Q: What chemical problem does this site pose for a minibinder?

A: The target, a DUF5082 domain-containing protein from Alkalihalobacillus, offers a largely helical surface where aromatic and aliphatic side chains lie among charged ones. A binder must cover the greasy parts while accommodating the charges. All structures and binding outcomes here are computed, not measured.

Q: The target sequence is: MYQSTERIQELLNACEQILNHMEVNESQNMLLEKIKQQLKRSNQQFQYEGNDTGAYKQLQHSVHELSYGLEKLQESVFQDYQSYTNNSIDDFEALSYKEQMNYANIYHAKIDYYSTTKLLQNLEKVNSELMQLL

The starting binder, our first lead, is: MSRENVKLMMRILFEIADEDKGGEKLSKKDRDNIMLEIHDVLVELDINKLSEDQIREIIKKIVAAYRKRKAAQ

This is the structural model for those sequences.
Amino acid sequence: MYQSTERIQELLNACEQILNHMEVNESQNMLLEKIKQQLKRSNQQFQYEGNDTGAYKQLQHSVHELSYGLEKLQESVFQDYQSYTNNSIDDFEALSYKEQMNYANIYHAKIDYYSTTKLLQNLEKVNSELMQLL
Amino acid sequence: MSRENVKLMMRILFEIADEDKGGEKLSKKDRDNIMLEIHDVLVELDINKLSEDQIREIIKKIVAAYRKRKAAQ
């Protein structure tokens, strides 16, 4: 019982850390900030109300909304960099600075995709813990 | 993670991979996986508090550990 609530709080805090370290392109930033604020409010509310079936159901609803927003963010990140999946970098040092920065942007998108996957996995774990409490 | 920090990580990784005469050449998939590990470690250690020399040493350790794991497979 206590361990499930503590695991949920750890998972939500980990999600906040991942989100706080993400940097996305301009078109995606509004959605990222919305997700960050939703998670922050949900985490704070859960800490206040966390021993109550109503609080568990409310967090479960928030997790579904957060997961939906993250899936949309992940789709946008994937679409931006899908054309770069076949890039070959045999000699990075031979590239000009502009070319090096272009490839760094491609890897940044791969990192963003990975970060959204970790967030979705953490939220699925939160949902699993909530189902045990409900 | 800023785009400039990702560029720095990528530059250092490729320099280390190119300088490793005794090691097997890292595939694109290997470099992608290593970049994700580098990201996770440097975020946890707060990359903004690290010098470039410290970042390079961390990346060297990550690459060496990755090579050992791959060789054991």
């Amino acid at each position: 019982m206590y361990q499930s609530t503590e695991r949920i709080q750890e998972l939500l805090n980990a999600c906040e850390q991942i989100l706080n370290h993400m940097e996305v392109n301009e078109s995606q930033n509004m959605l990222l900030e919305k997700i960050k604020q939703q998670l922050k409010r949900s985490n704070q509310q859960f800490q206040y109300e966390g021993n109550d079936t109503g609080a568990y159901k409310q967090l479960q609803h928030s997790v579904h909304e957060l997961s939906y927003g993250l899936e949309k963010l992940q789709e946008s990140v994937f679409q931006d960099y899908q054309s770069y999946t076949n890039n070959s970098i045999d000699d990075f040092e031979a590239l000009s600075y502009k070319e090096q920065m272009n490839y760094a942007n491609i890897y940044h998108a791969k990192i963003d995709y990975y970060s959204t996957t970790k967030l979705l996995q953490n939220l699925e774990k939160v949902n699993s813990e909530l189902m045990q409490l409900l | 993670m800023s785009r400039e920090n990702v560029k720095l990580m990528m530059r250092i990784l490729f320099e280390i991979a190119d300088e490793d005469k005794g090691g097997e050449k890292l595939s694109k998939k290997d470099r992608d996986n290593i970049m994700l590990e580098i990201h996770d470690v440097l975020v946890e250690l707060d990359i903004n508090k690290l010098s470039e020399d410290q970042i390079r040493e961390i990346i060297k350790k990550i690459v060496a550990a990755y090579r050992k794991r791959k060789a054991a497979q």

What does Val43Gln do? This valine in the binder's second helix rests against the target's His21.

A: It is predicted to weaken binding. No reliable pose emerges, so the cause is uncertain, but a longer, polar side chain may suit this contact poorly.

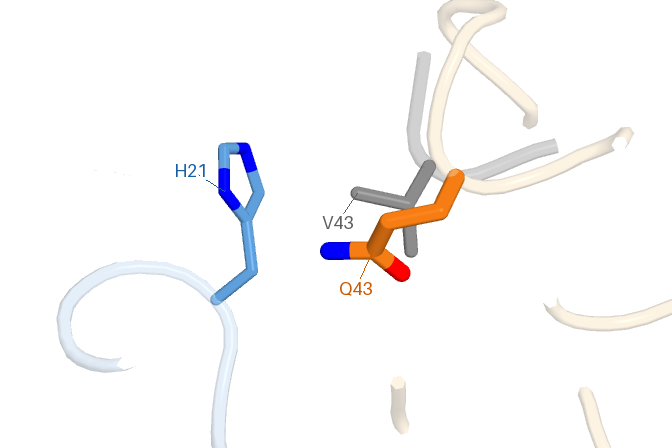
Val43Gln is shown near target His21, with the old side chain gray, the new one orange and target residues blue. In every panel, a dashed line is a polar contact in that particular model; the text follows the consensus of the predictions, so the two can differ.

Q: Glu4, in the binder's first helix, only grazes target Tyr97 and Met101. What about Glu4Ile?

A: Predicted binding is sharply reduced, and the binder cannot be placed with confidence. Such marginal contacts do not explain so large a loss.

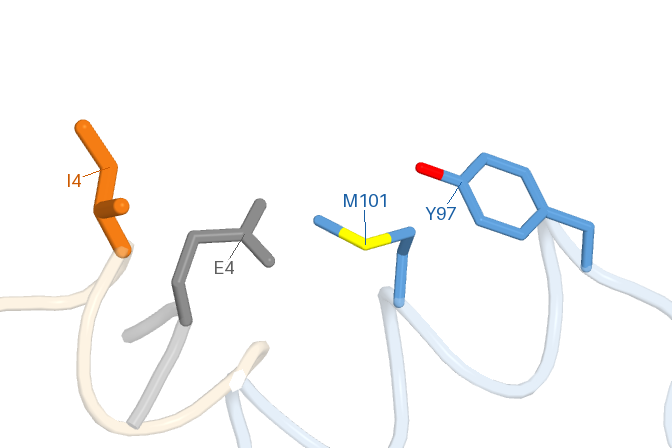
Glu4Ile is shown with target Tyr97 and Met101.

Q: The binder's Asp40 lies against target Tyr114, hydrogen-bonds to it and forms a salt bridge with Lys118. How does Asp40Gln fare?

A: It underperforms in silico, with no dependable pose. Glutamine can hydrogen-bond but has no charge, so losing the salt bridge is a plausible cause.

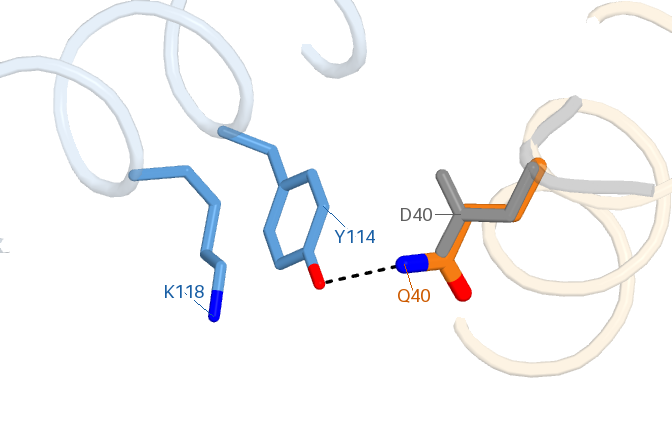
Asp40Gln is shown with target Tyr114 and Lys118.

Q: Lys28, in the binder's second helix, sits near the target's similarly charged Lys110. What follows from Lys28His?

A: The change is predicted to improve binding, and this variant becomes the current lead. His28 meets target Phe92, and the binder's Arg3 gains a hydrogen bond to target Asn25. A mostly neutral ring probably relieves the repulsion between the lysines.

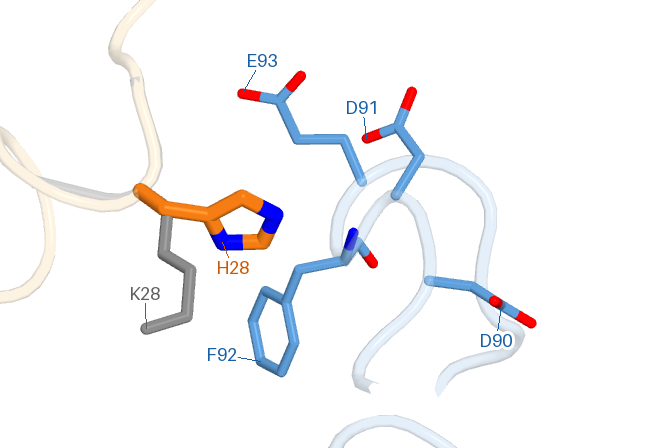
Lys28His is shown with target Asp90, Asp91, Phe92 and Glu93, the old binder laid onto the new pose.

Q: What about Lys7Leu + Asp32His + His39Tyr? In the current lead, Lys7 touches target Met101 and Ala104, Asp32 hydrogen-bonds to Tyr107 and pairs with Lys110, and His39 contacts Ile111.

A: Predicted binding is greatly improved, and all three changes are carried forward. Leu7 nestles among target Phe92, Tyr97, Gln100, Met101 and Ala104. His32 still touches Lys110 but gives up the polar bonds, while Tyr39 lies against Ile111 and Tyr114 and hydrogen-bonds to Ser115. Fuller hydrophobic coverage may explain the gain, though no single change can take the credit.

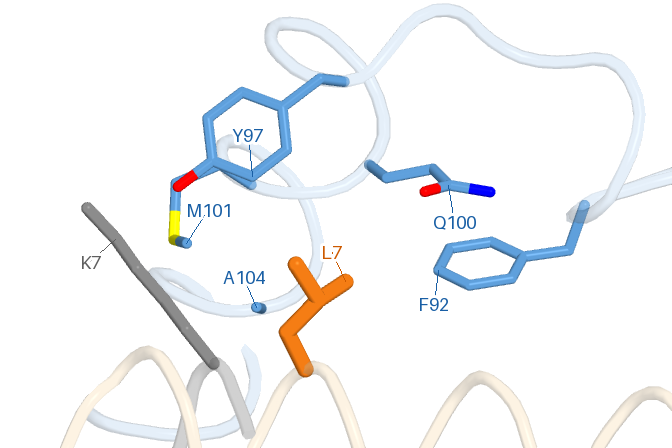
Lys7Leu is shown with target Phe92, Tyr97, Gln100, Met101 and Ala104.

Q: Phe14, in the binder's first helix, covers target Ile89 and Phe92. How does Phe14Met compare?

A: It is predicted to impair binding. Methionine reaches both partners, but the binder's Leu36 loses target Ile111, and its Asp18 comes near the similarly charged Glu93. A flexible chain may support this patch less well than a flat ring.

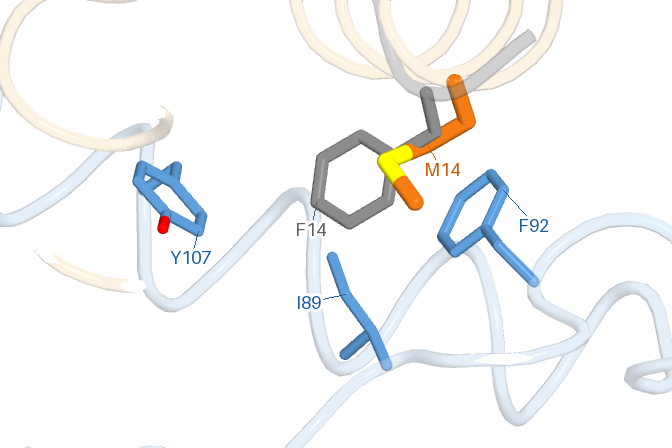
Phe14Met is shown with target Ile89, Phe92 and Tyr107.

Q: The binder's Leu7 contacts target Phe92, Tyr97, Gln100, Met101 and Ala104. What happens with Leu7Ile?

A: The variant underperforms badly in silico. Isoleucine retains only Met101 and Ala104. It has leucine's atoms but branches closer to the backbone, so shape appears to matter beyond greasiness.

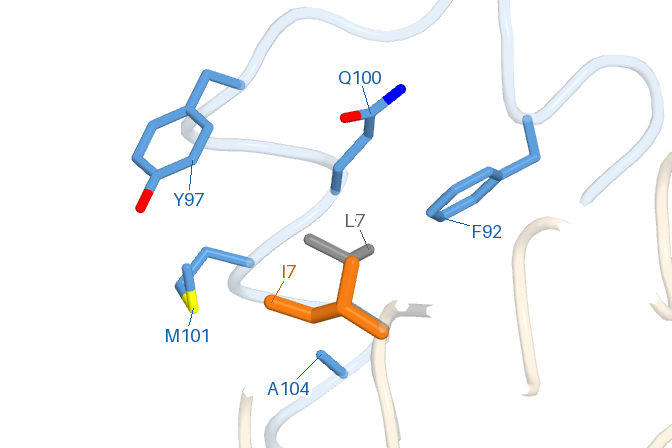
Leu7Ile is shown with target Phe92, Tyr97, Gln100, Met101 and Ala104.

Q: The binder's His32 leans against target Lys110. What does His32Asn do?

A: Predicted binding is essentially unchanged, and the current lead keeps histidine. Asn32 hydrogen-bonds to target Tyr107 and Lys110, and the binder's His28 bonds to the backbone of target Asn86. These bonds may do little more than replace those the same groups would make with water.

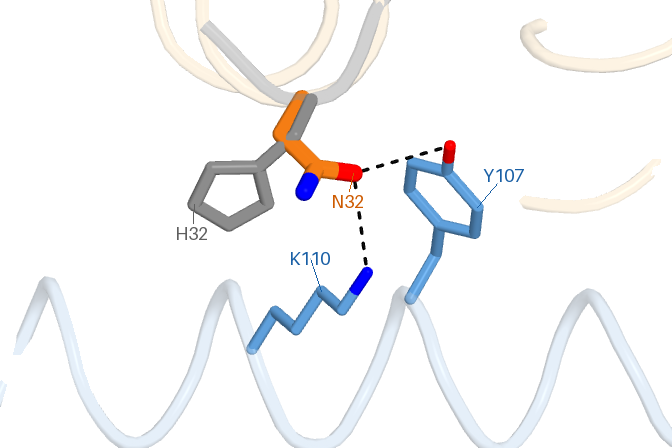
His32Asn is shown with target Tyr107 and Lys110.

Q: Glu15, in the binder's first helix, lies close to the target's Glu93, another negative charge. And Glu15Gln?

A: This is predicted to strengthen binding and joins the current lead. Gln15 touches Glu93 and hydrogen-bonds to it, although the binder's Tyr39 loses its bond to target Ser115. The amide likely turns a repulsion into an attraction while keeping nearly the same shape.

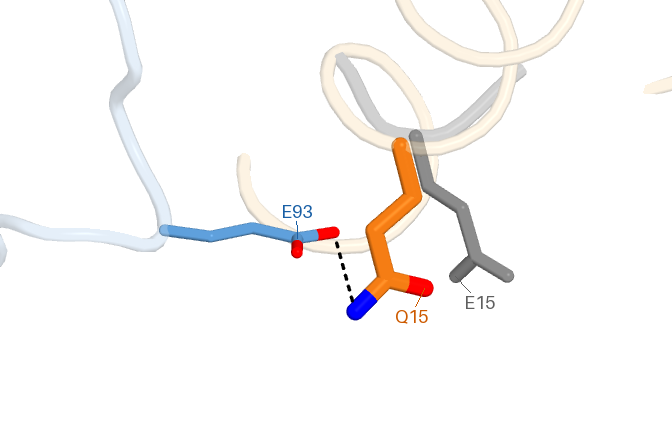
Glu15Gln is shown with target Glu93.

Q: What about Phe14Leu, where the binder's ring spans target Ile89 and Phe92?

A: Predicted binding drops steeply. Leucine keeps Phe92 but misses Ile89. The binder's Gln15 loses its bond to target Glu93 and its Leu36 loses Ile111, though Tyr39 regains the bond to target Ser115. Together with methionine, this suggests that an aliphatic chain cannot replace the broad ring.

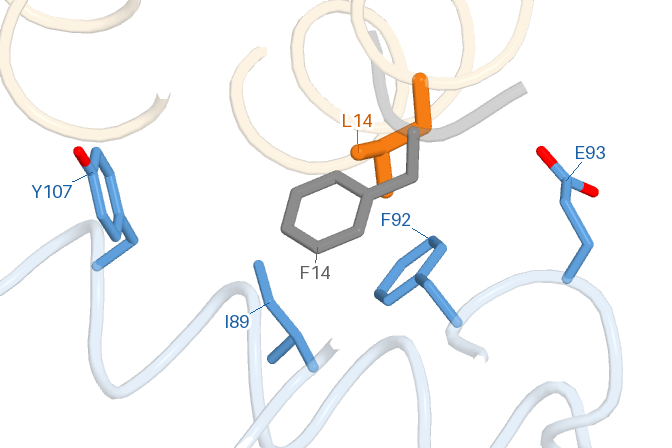
Phe14Leu is shown with target Ile89, Phe92, Glu93 and Tyr107.

Q: Consider Leu7Asp + Arg11Leu + Leu36Lys. The binder's Leu7 fills the patch around target Met101, Arg11 touches Phe92, and Leu36 contacts Ile111 and Tyr114.

A: The combination is predicted to weaken binding severely, and it yields no trustworthy pose. Putting charges on two hydrophobic patches is a likely cost, but the individual effects cannot be separated.

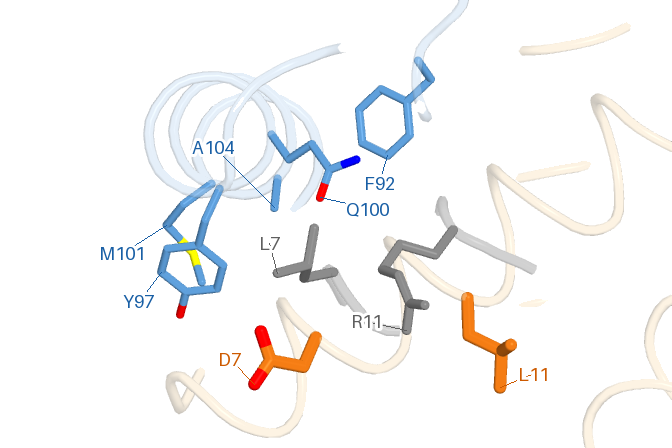
Leu7Asp and Arg11Leu are shown with target Phe92, Tyr97, Gln100, Met101 and Ala104, the variant laid onto the earlier design's pose.

Q: How about Leu7Phe + Phe14His + Tyr39Asn? The binder's Leu7 and Phe14 share target Phe92, Phe14 also touches Ile89, and Tyr39 lies along Ile111 and Tyr114.

A: This variant falls far behind the current lead in silico. Phe7 misses target Phe92, His14 loses Ile89 while bonding to Tyr107, and Asn39 loses Tyr114 while bonding to His21. The binder's Gln15 also loses its bond to target Glu93. The new hydrogen bonds seem not to repay the lost packing, though the blame cannot be assigned to one change.

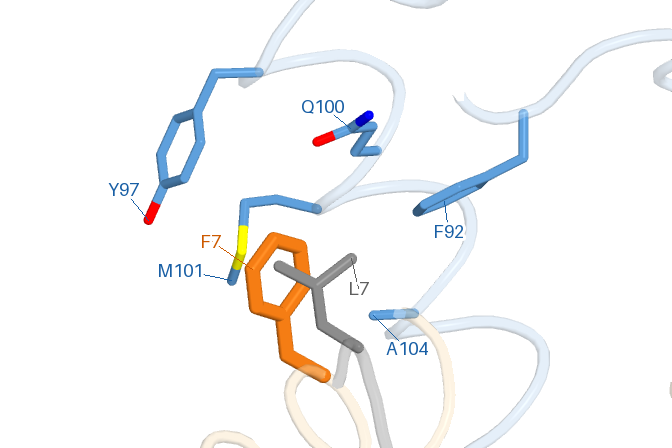
Leu7Phe is shown with target Phe92, Tyr97, Gln100, Met101 and Ala104.

Q: In the binder's second helix, Arg31 brushes target Tyr107, Met35 rests on it, and Val43 meets His21. What comes of Arg31Ser + Met35Asp + Val43Ala?

A: Predicted binding is much reduced, and the binder's placement is uncertain. All three side chains shrink, and a carboxylate replaces the methionine beside an aromatic ring. Any of these could contribute.

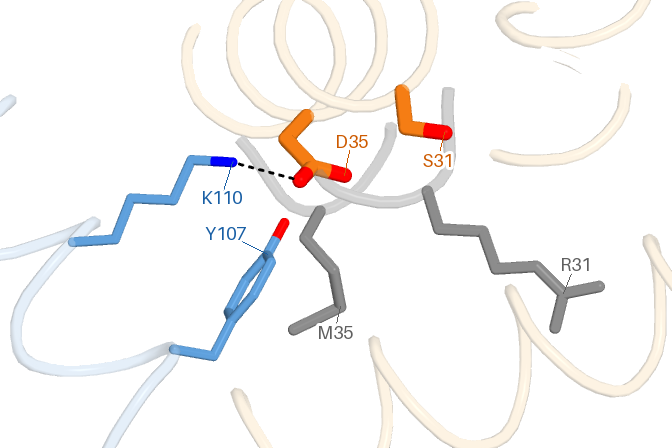
Met35Asp and Arg31Ser are shown with target Tyr107 and Lys110.

Q: What does Leu7Val do to the binder's contact with target Phe92, Tyr97, Gln100, Met101 and Ala104?

A: It is predicted to impair binding markedly. Valine keeps only Phe92 and Met101, and new contacts from the binder's Arg3 to target Asn25 and Met101 do not compensate. It is shorter than leucine and branches early like isoleucine, so it probably fills the space poorly.

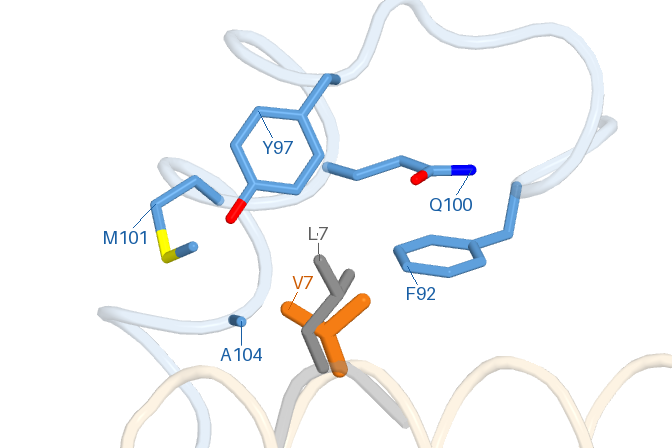
Leu7Val is shown with target Phe92, Tyr97, Gln100, Met101 and Ala104.

Q: The binder's Tyr39 contacts target Ile111 and Tyr114. How does Tyr39Leu fare?

A: Predicted binding is reduced. Leucine keeps Ile111 but exchanges Tyr114 for Tyr107. Other contacts shift too: the binder's Met1 loses its backbone bond to target His21, and its His32 leaves Lys110. The larger ring may help hold the binder in position.

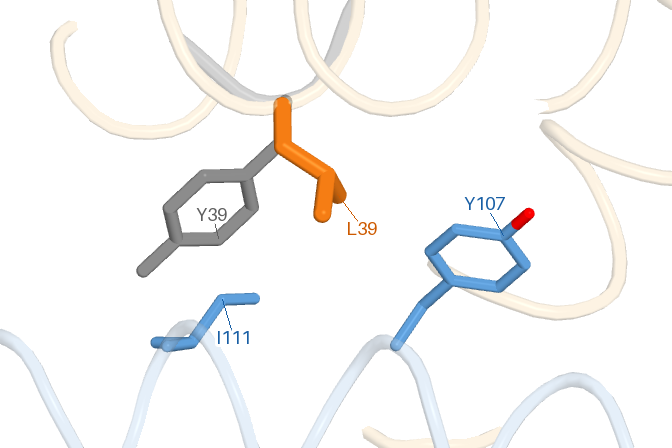
Tyr39Leu is shown with target Tyr107 and Ile111, the old binder laid onto the new pose.

Q: Ser2, in the binder's opening loop, lightly touches target Glu23 and His108. What about Ser2Tyr?

A: It underperforms by a wide margin in silico. Tyrosine settles against Glu23, and the binder's Tyr39 regains its bond to target Ser115, so the contacts do not account for the loss. Serine often caps the start of a helix, and that role may be lost.

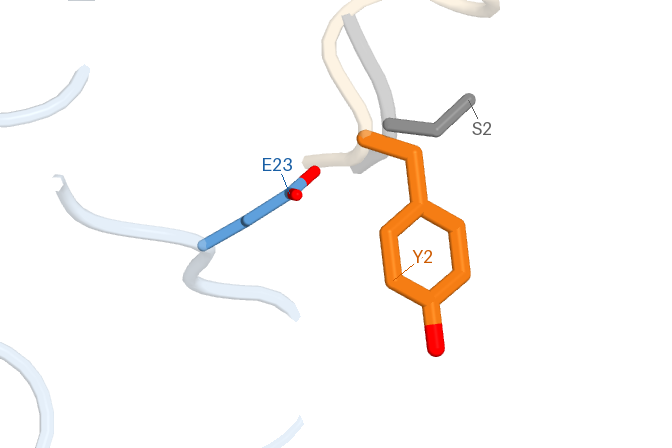
Ser2Tyr is shown with target Glu23.

Q: And Leu7Phe alone, replacing the binder leucine that sits between target Phe92 and Met101?

A: It is predicted to weaken binding. The ring keeps Tyr97, Gln100, Met101 and Ala104 but loses Phe92, and the binder's Gln15 no longer bonds to target Glu93. Its bulk may nudge the helix. The earlier combination containing it fared worse still, suggesting that Phe14His, Tyr39Asn or both added a cost.

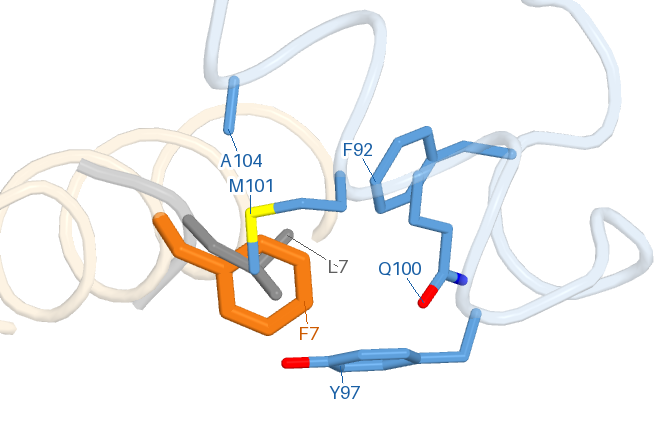
Leu7Phe is shown with target Phe92, Tyr97, Gln100, Met101 and Ala104.

Q: The backbone of the binder's Met1 hydrogen-bonds to target His108 and to the backbone of His21. What does Met1Arg do?

A: Predicted binding is greatly reduced. Arg1 loses those bonds and only skims target Glu23. The binder's Ser2 takes up bonds to Glu23 and His108, while its Tyr39 loses target Tyr114. Although the original bonds use the backbone, the side chain apparently influences how this end settles.

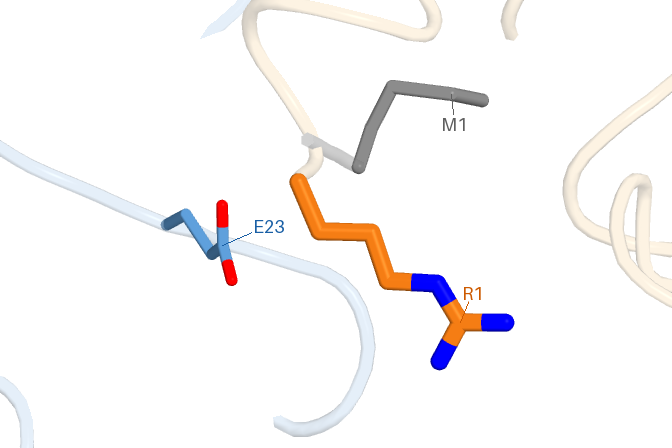
Met1Arg is shown with target Glu23, the old binder laid onto the new pose.

Q: Which design comes out best overall?

A: The one carrying Lys7Leu + Glu15Gln + Lys28His + Asp32His + His39Tyr. It far outperforms the starting binder in silico, with a confidently modelled interface. Its sequence is: MSRENVLLMMRILFQIADEDKGGEKLSHKDRHNIMLEIYDVLVELDINKLSEDQIREIIKKIVAAYRKRKAAQ

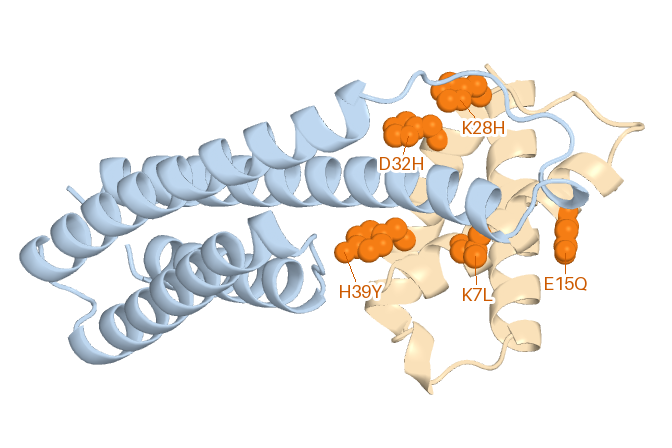
The whole final complex is shown with the target pale blue, the binder pale orange and side chains that differ from the start as orange spheres.

Q: What does this target want from a binder?

A: The predictions favor well-fitted hydrophobic side chains on both contacting helices. On the first, binder position 7 prefers leucine, which spans target Phe92, Tyr97, Met101 and Ala104 as isoleucine, valine and phenylalanine do not. Position 14 prefers phenylalanine over target Ile89 and Phe92. On the second, position 39 prefers tyrosine against target Ile111 and Tyr114. The binder's Met10, Met35 and Leu36 extend this surface, though none is varied alone.

Around that core, the predictions favor glutamine at binder position 15 facing target Glu93, histidine rather than lysine at 28, aspartate at 40 for target Lys118, and valine at 43 against target His21. Position 32 accepts histidine or asparagine. The binder's Met1, Ser2 and Glu4 are best kept, even though the last two make little contact. Avoid like charges across the interface, charges on the greasy patches, and trading close packing for extra hydrogen bonds.